Interviewer: The target is 8-oxo-dGTP diphosphatase from a Gammaproteobacteria bacterium: MQVVAGILQDADARYLITDRANAKSMQDFWEFPGGKLMQGESTADALSRELNEELGIRITAFEHFFSLEHDYPDIRVAIEFFLVGEWQGKPSGVEGQSLQWVSVDDLGESKLLPADQPLVEALRRR

The starting nanobody, numbered sequentially, is: QVQLVESGGGLVQPRGSLRLSCAASGFTSGILAMSWYRQAPGKEREMVSTIFMYSDWINYSDSVKGRFTISRDNAKNTVYLHMNSLKPEDTAVYYCNAYLFGDYPWGQGTQVTVSS

Folding the sequences together gives this model.
């Protein structure tokens, strides 16, 4: 089971997070945009699809940055975070979600999901 | 389906200590992290501490750093919150939360009351 998430940074060194208004839980929290892989889907294809569906952008350059993962005997579970270096279009809340651009210093005060906290620490060290 | 059950709450005097437990049962494969949150009357639920089950990463809110310690027992799918130097401001319902394949199941909560 894999989840992918995109890390978009603007010209002012701020990171894009989205709210969870339509989620089933943690609805007052924010997250990095992304989603689960579909059956047979690569991480690259999943990242491109999810960011298009959620933000209306077409990503053109990205690289792996950070993973949260564990290998069970029969299944691997992971969240894979990608730095998105280039995209076409202006990010918008295609699904009705709110967007926020947040400096790395302010990410620690954002209500991010618990699973995203190690990523924030890694981003501070860039 | 995963079920989270908190225990260990109670009434305690200031500067006292408590140990909370959260036991996960059901389909627990795929839990990557577990967290403690708390909610005082009239306030929003706030993060207290998060522990990752398969790495050394641990986080604490600033309000509890140095006083609370989170730990885990992966064989029992259980996390603990060791609360020391308790203050009246720590009075809240403490909830366990888990990250499970993009889902975040909650426990029912356990009340901690620190007398003033």
């Amino acid at each position: 089971m894999q989840v992918v998430a995109g890390i978009l940074q603007d010209a002012d060194a701020r990171y894009l997070i989205t709210d969870r208004a339509n989620a089933k839980s943690m609805q007052d929290f924010w997250e990095f945009p992304g989603g689960k892989l579909m059956q047979g889907e690569s991480t690259a294809d999943a990242l491109s699809r999810e960011l298009n569906e959620e933000l209306g952008i077409r990503i053109t350059a990205f690289e792996h940055f950070f993973s949260l993962e564990h290998d069970y005997p029969d299944i691997r579970v992971a969240i894979e975070f990608f730095l998105v270096g280039e995209w076409q279009g202006k990010p918008s809340g295609v699904e009705g979600q709110s967007l926020q651009w947040v400096s790395v210093d302010d990410l620690g005060e954002s209500k991010l999901l618990p699973a995203d906290q190690p990523l924030v620490e890694a981003l501070r060290r860039r | 389906q995963v079920q989270l059950v908190e225990s260990g709450g109670g009434l305690v005097q200031p500067r006292g200590s408590l140990r909370l437990s959260c036991a996960a049962s059901g389909f627990t494969s795929g839990i990557l992290a577990m967290s403690w949150y708390r909610q005082a009357p009239g306030k929003e639920r706030e993060m207290v501490s998060t522990i990752f089950m398969y790495s050394d990463w641990i986080n604490y809110s600033d309000s509890v750093k140095g006083r609370f310690t989170i730990s885990r027992d992966n064989a029992k799918n259980t996390v603990y919150l060791h609360m020391n130097s308790l203050k009246p401001e720590d009075t809240a319902v403490y909830y366990c939360n888990a990250y499970l394949f993009g889902d975040y199941p909650w426990g029912q909560g356990t009340q901690v009351t620190v007398s003033s």

Designer: All structures and effects here come from a prediction model, so real binding may differ.

Interviewer: The first variant is F52V/F101L. What do those phenylalanines touch?

Designer: The binder's F52, in CDR2, rests against target L68, A115 and P118. F101, in CDR3, meets target M1 and V77, and its backbone hydrogen-bonds to K36. The variant is predicted to bind worse, with no reliable placement on the target. Smaller side chains may leave gaps, though either change could be responsible.

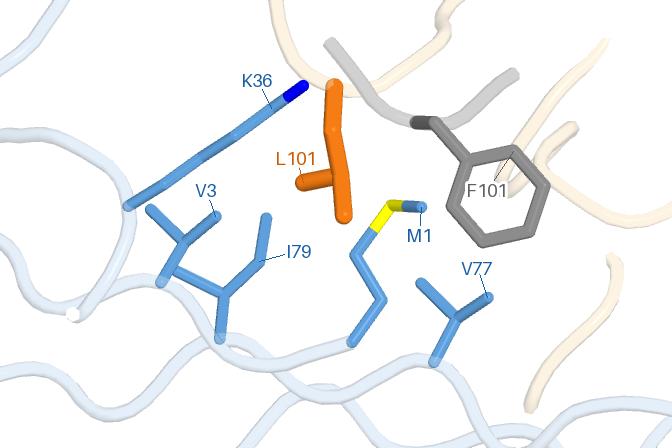
F101L near target M1, K36 and V77, with the old side chain gray, the new one orange and target residues blue. Here and below, any dashes link polar atoms that lie close in one sampled model; the text counts only contacts that most of the models share.

Interviewer: What about G30E/F101D?

Designer: G30, in CDR1, makes a backbone hydrogen bond to target Y72, and F101 lies against M1 and V77. The predicted effect is negative, and the model cannot settle on a pose. Both changes bring acids near largely nonpolar surface, where shedding water could be costly.

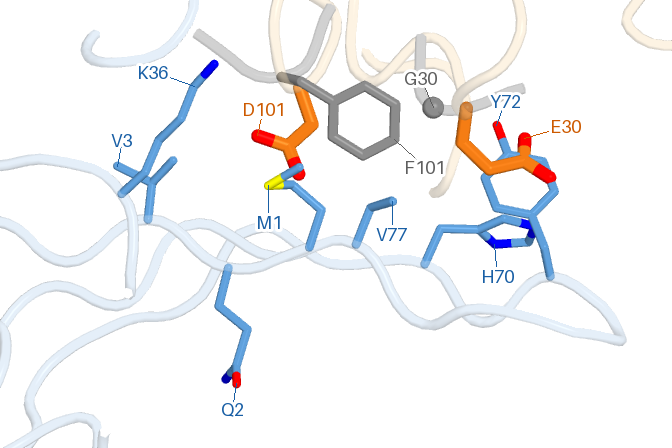
G30E/F101D overlaid on the earlier pose, near target M1, Y72 and V77.

Interviewer: And Y99R alone?

Designer: The CDR3 tyrosine sits against target I79 and A115. With arginine, the nanobody is expected to be a weaker binder, and its position becomes uncertain. Those nonpolar neighbours probably suit a ring better than a flexible, charged chain.

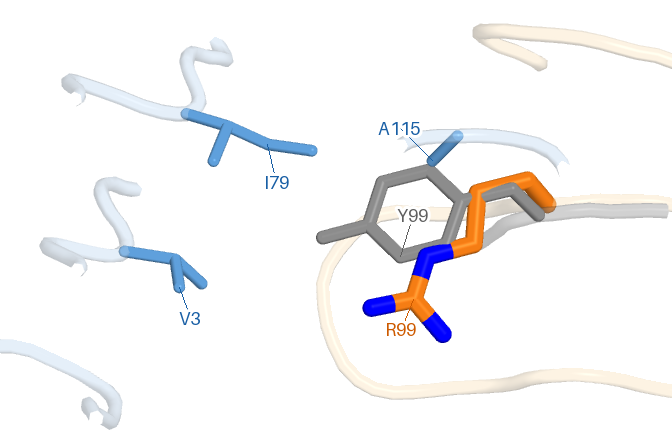
Y99R overlaid on the earlier pose, near target V3, I79 and A115.

Interviewer: How does F101D/D103E fare?

Designer: F101 touches target M1 and V77, while D103, also in CDR3, has no lasting contact. The pair is predicted to bind worse and yields no dependable pose. Losing the ring might matter, but the changes cannot be separated.

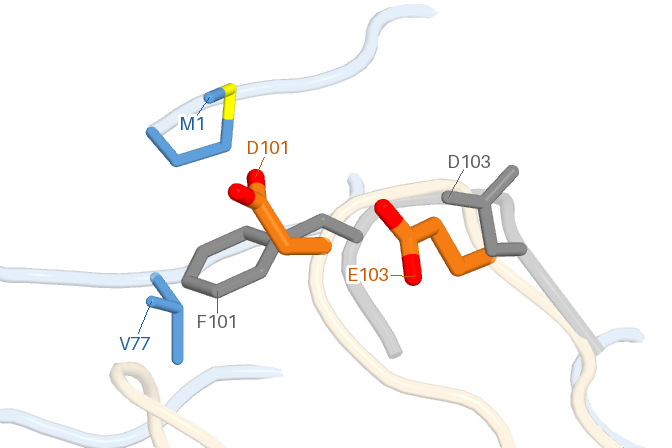
F101D/D103E overlaid on the earlier pose, near target M1 and V77.

Interviewer: Next comes F52L/F101D.

Designer: This replaces the ring against target L68, A115 and P118, and the ring against M1 and V77. It is expected to be a much stronger binder and becomes the working design. L52 keeps L68 and P118, while D101 keeps M1 and the backbone bond to K36. The binder's L32 gains target L68 and E69, and its S35 gains P114. Perhaps leucine lets the surfaces settle closer while staying hydrophobic, but neither change is tested alone.

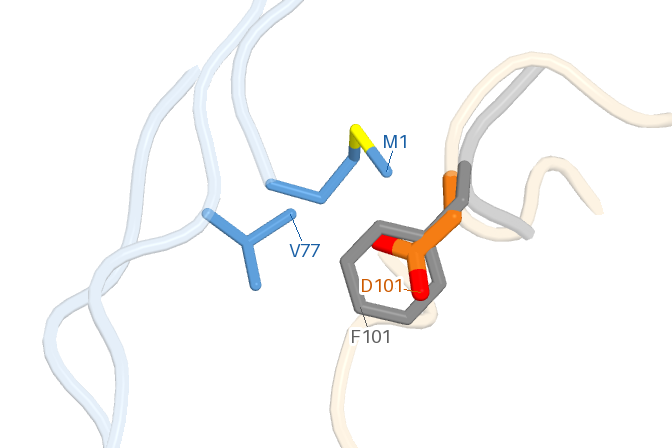
F101D beside target M1 and V77.

Interviewer: From there, what does Y99L/D103F do?

Designer: Y99 still meets target I79 and A115, and D103 now forms a salt bridge with target K36. The predicted effect is strongly negative, leaving no trustworthy pose. Phenylalanine cannot pair with lysine's charge as aspartate does, and leucine lacks tyrosine's broad face, so both may contribute.

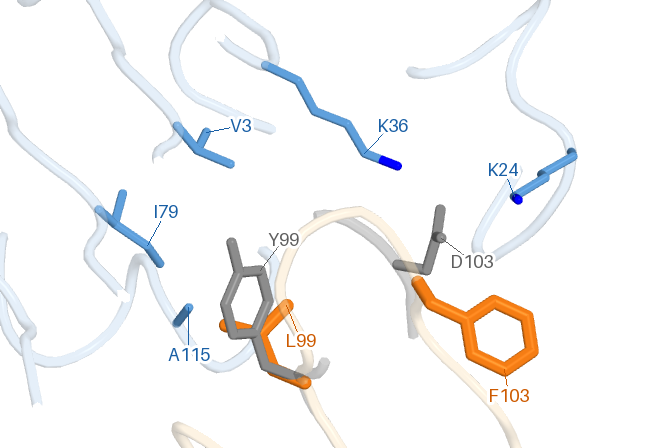
Y99L/D103F overlaid on the earlier pose, near target K36, I79 and A115.

Interviewer: And Y99V/Y104E?

Designer: Besides Y99's contacts with target I79 and A115, this involves Y104 in CDR3, which lies against M26, L113 and P114 and hydrogen-bonds to the A115 backbone. The variant is predicted to bind far worse, and its docking is unresolved. A short branch and an acid probably cover these nonpolar patches poorly.

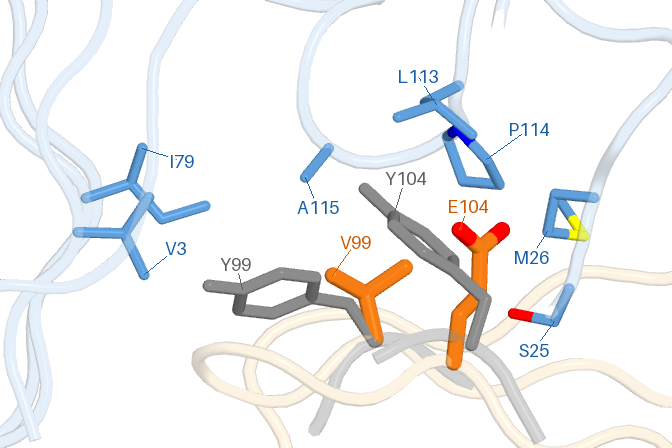
Y99V/Y104E overlaid on the earlier pose, near target M26, I79, L113 and P114.

Interviewer: What happens with G30E by itself?

Designer: The glycine's backbone bonds to target Y72. Here the predicted effect is strongly negative, with no clear binding position. Glutamate may be unwelcome beside Y72 and V77, or may disturb the loop's shape.

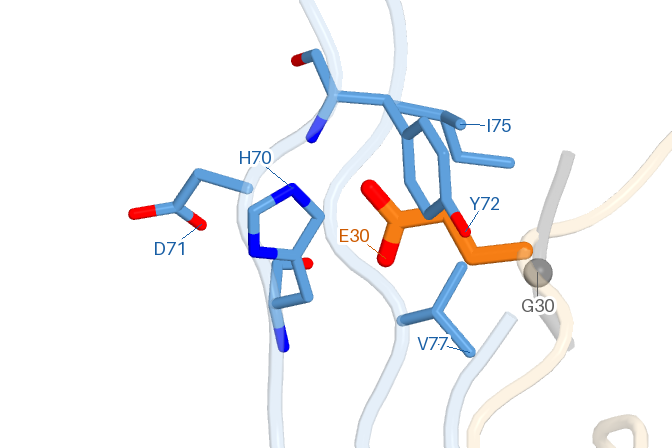
G30E overlaid on the earlier pose, near target D71, Y72 and V77.

Interviewer: Take L100A/D103E.

Designer: L100, in CDR3, makes no consistent target contact, and D103 pairs with target K36. The variant is predicted to bind better, so both changes enter the working design. E103 keeps the salt bridge, A100 stays out of contact, and the binder's Y104 gains packing against A115. However, G30 loses its bond to Y72, and D101 loses its packing with M1 and bond to K36. These contacts don't explain the gain or show which change supplies it.

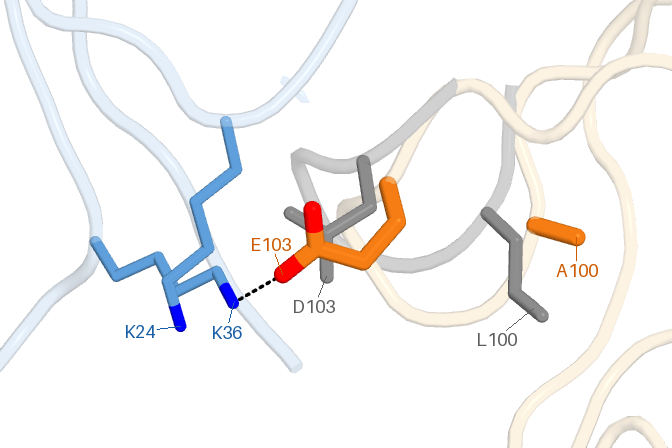
L100A/D103E with target K24 and K36.

Interviewer: What of S29Y/I31K in CDR1?

Designer: S29 only grazes target M1, Y72, I75 and V77, while I31's backbone hydrogen-bonds to Y72. A weaker binder is expected. Y29 settles against I75 and V77, but K31 merely brushes Y72. The backbone bonds from binder G30 and D101 return, and Y104 loses its packing with A115. Lysine may unsettle the loop, although it is not tested alone.

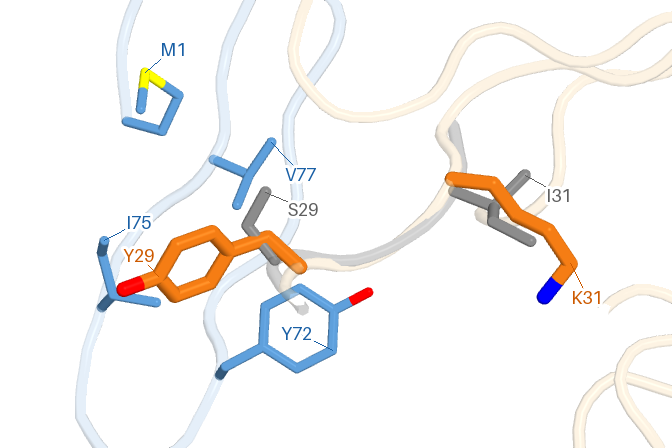
S29Y/I31K near target Y72, I75 and V77.

Interviewer: How does G30E behave in the current working design?

Designer: G30 now has only faint contact with target Y72. The variant is predicted to bind much worse. E30 just skims Y72 and V77, and the binder's I31 loses its bond to Y72, although Y104 gains one to the A115 backbone. The acid seems to disturb the loop without finding a partner.

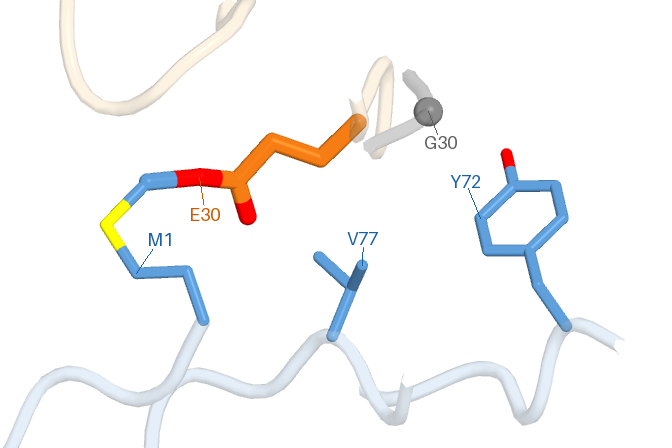
G30E near target M1, Y72 and V77.

Interviewer: And N59Q?

Designer: N59, in CDR2, hydrogen-bonds to target Q117. The predicted effect is neutral, so asparagine stays. Q59 leans on Q117 without that bond, the binder's T50 loses its bond and packing there, and Y104 gains a backbone bond to target S25. The gains and losses may cancel.

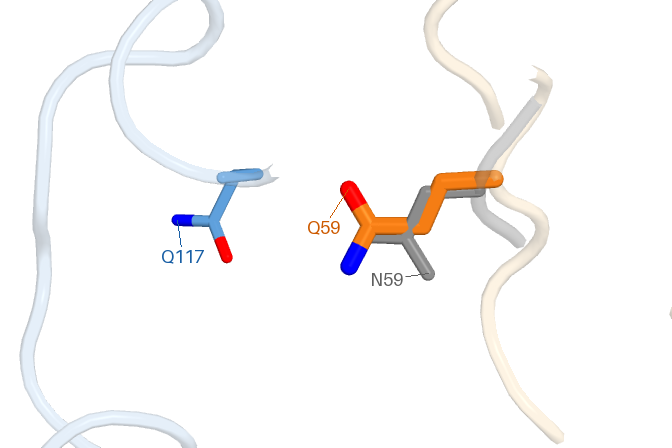
N59Q beside target Q117.

Interviewer: What does Y99S do?

Designer: It removes the ring lying against target I79 and A115. A far weaker binder is expected, with no credible pose. Serine retains a hydroxyl but little bulk, which suggests that the ring is what matters.

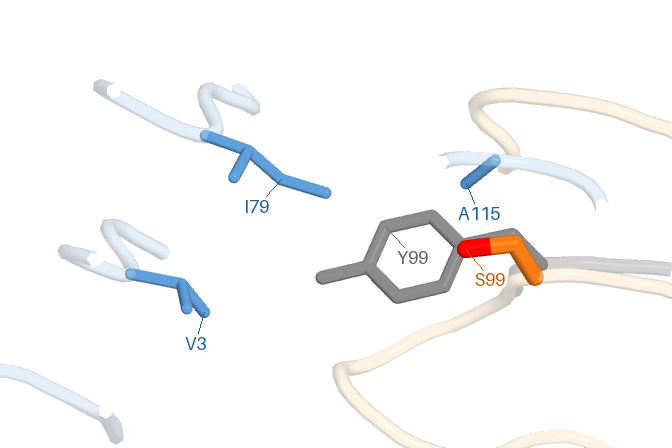
Y99S near target V3, I79 and A115.

Interviewer: And Y99N/Y104S?

Designer: Y99 covers target I79 and A115, while Y104 covers M26, L113, P114 and A115. The predicted effect is strongly negative, and the model cannot place the nanobody reliably. Small polar residues presumably leave these patches uncovered, though Y104's share of the loss is unknown.

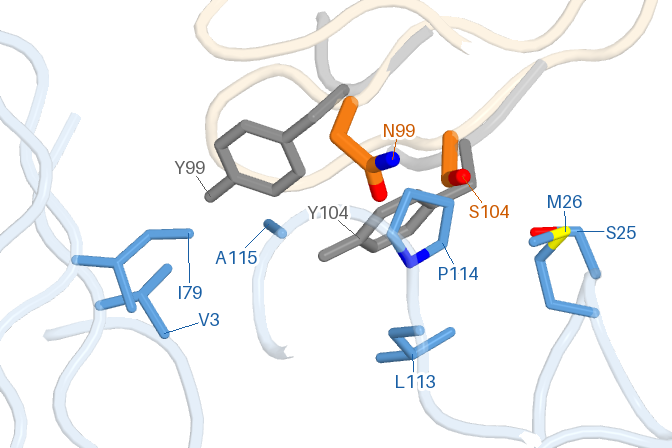
Y99N/Y104S overlaid on the earlier pose, near target M26, I79, P114 and A115.

Interviewer: How about D101S?

Designer: D101 is now only lightly in touch with target M1 and K36. Serine is predicted to bind far worse, leaving the pose in doubt. Such faint contacts don't explain that. Aspartate might support the shape of CDR3 or offer attraction toward K36.

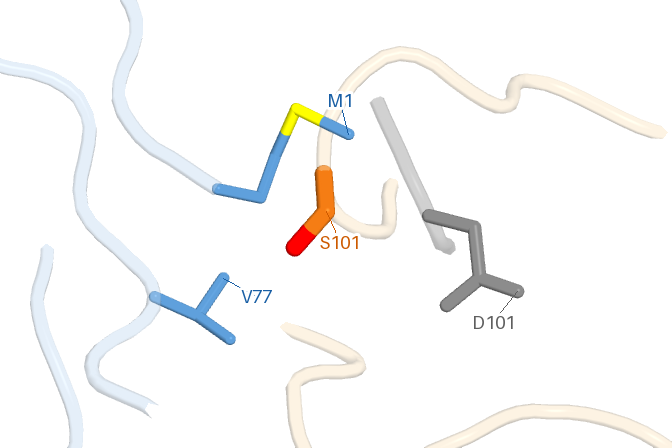
D101S overlaid on the earlier pose, near target M1 and V77.

Interviewer: Next is A33L.

Designer: A33, in CDR1, has no stable contact with the target. With leucine, a stronger binder is expected, and this becomes the working design. L33 reaches target P114 and A115, while the binder's L52 loses P118 and Y104 loses A115. The larger hydrophobic side chain probably fills space that alanine leaves open.

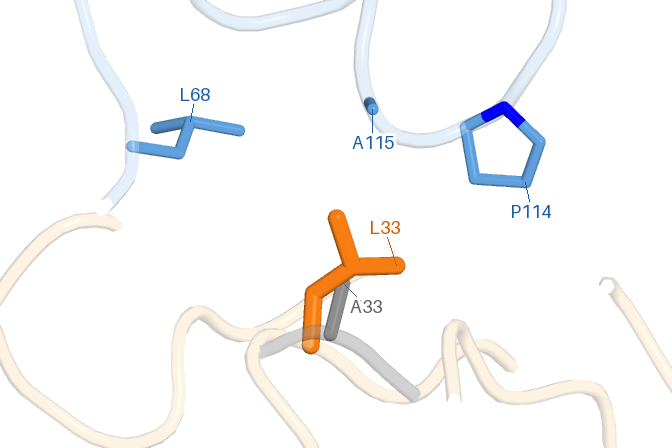
A33L near target L68, P114 and A115.

Interviewer: What does S29Y do alone?

Designer: S29 brushes target M1, I75 and V77. The variant is predicted to bind about as well, and serine is retained. Y29 rests on M1 and I75, and the binder's L52 regains P118, so extra contact need not bring a benefit. This also hints that I31K caused the earlier pair's loss, though the background differs.

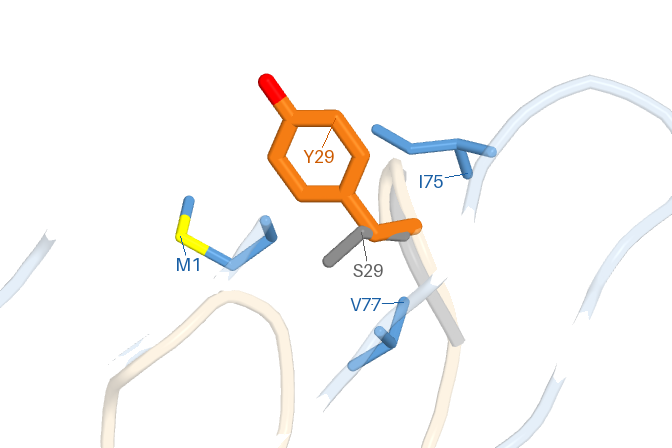
S29Y near target M1, I75 and V77.

Interviewer: And G30I?

Designer: G30 only skims target Y72. The predicted effect is essentially nil, so glycine stays. I30 contacts H70, Y72 and V77, but the binder's I31 loses its bond to Y72, L32 loses I79, and Y54 loses its packing with Y72. Since isoleucine is tolerated, glutamate's trouble is probably charge more than size.

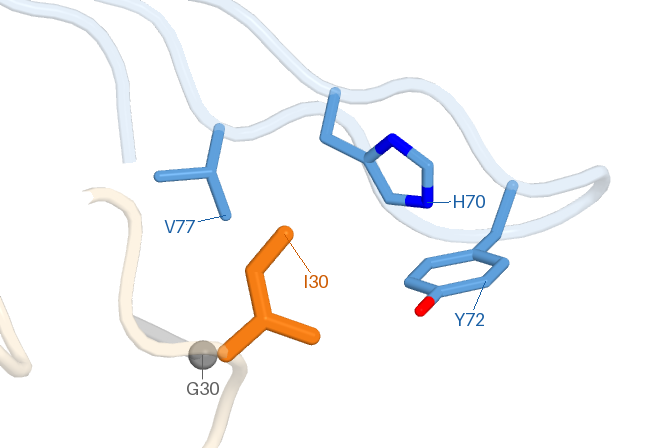
G30I near target H70, Y72 and V77.

Interviewer: Which design comes out best overall?

Designer: The one carrying A33L/F52L/L100A/F101D/D103E, which has a confidently modelled interface and is predicted to bind far better than the start: QVQLVESGGGLVQPRGSLRLSCAASGFTSGILLMSWYRQAPGKEREMVSTILMYSDWINYSDSVKGRFTISRDNAKNTVYLHMNSLKPEDTAVYYCNAYADGEYPWGQGTQVTVSS

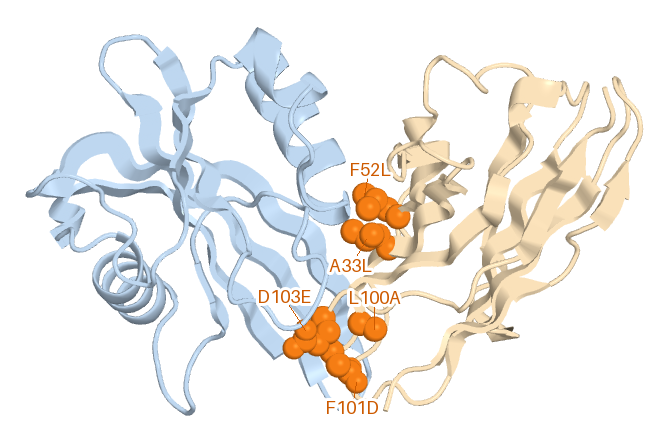
The final complex, with the target pale blue, the binder pale orange and side chains that differ from the start as orange spheres.

Interviewer: What does this target want from a binder?

Designer: The predictions favor broad hydrophobic coverage. Keep the binder's Y99 against target I79, since every variant replacing it is expected to be weaker. Y104 covers target M26, L113 and P114, with help from binder Y37, N97 and W106 around M26, F29 and P114, though it is only ever replaced alongside Y99. Leucines suit binder position 33 against P114 and A115, position 52 against L68, and position 32 along the strands bearing L68 and V77.

Polar contacts complete the modelled interface. Binder I31's backbone and Y54 bond to target Y72, T50 and N59 to Q117, and W57 to E121. The favored CDR3 has alanine at 100, aspartate at 101 and glutamate at 103, which can pair with target K36, although all three arrive in paired changes.

The predictions argue against glutamate at 30, serine at 101, small or charged residues at 99, and possibly lysine at 31. Added hydrophobic bulk at 29 or 30 brings no expected gain.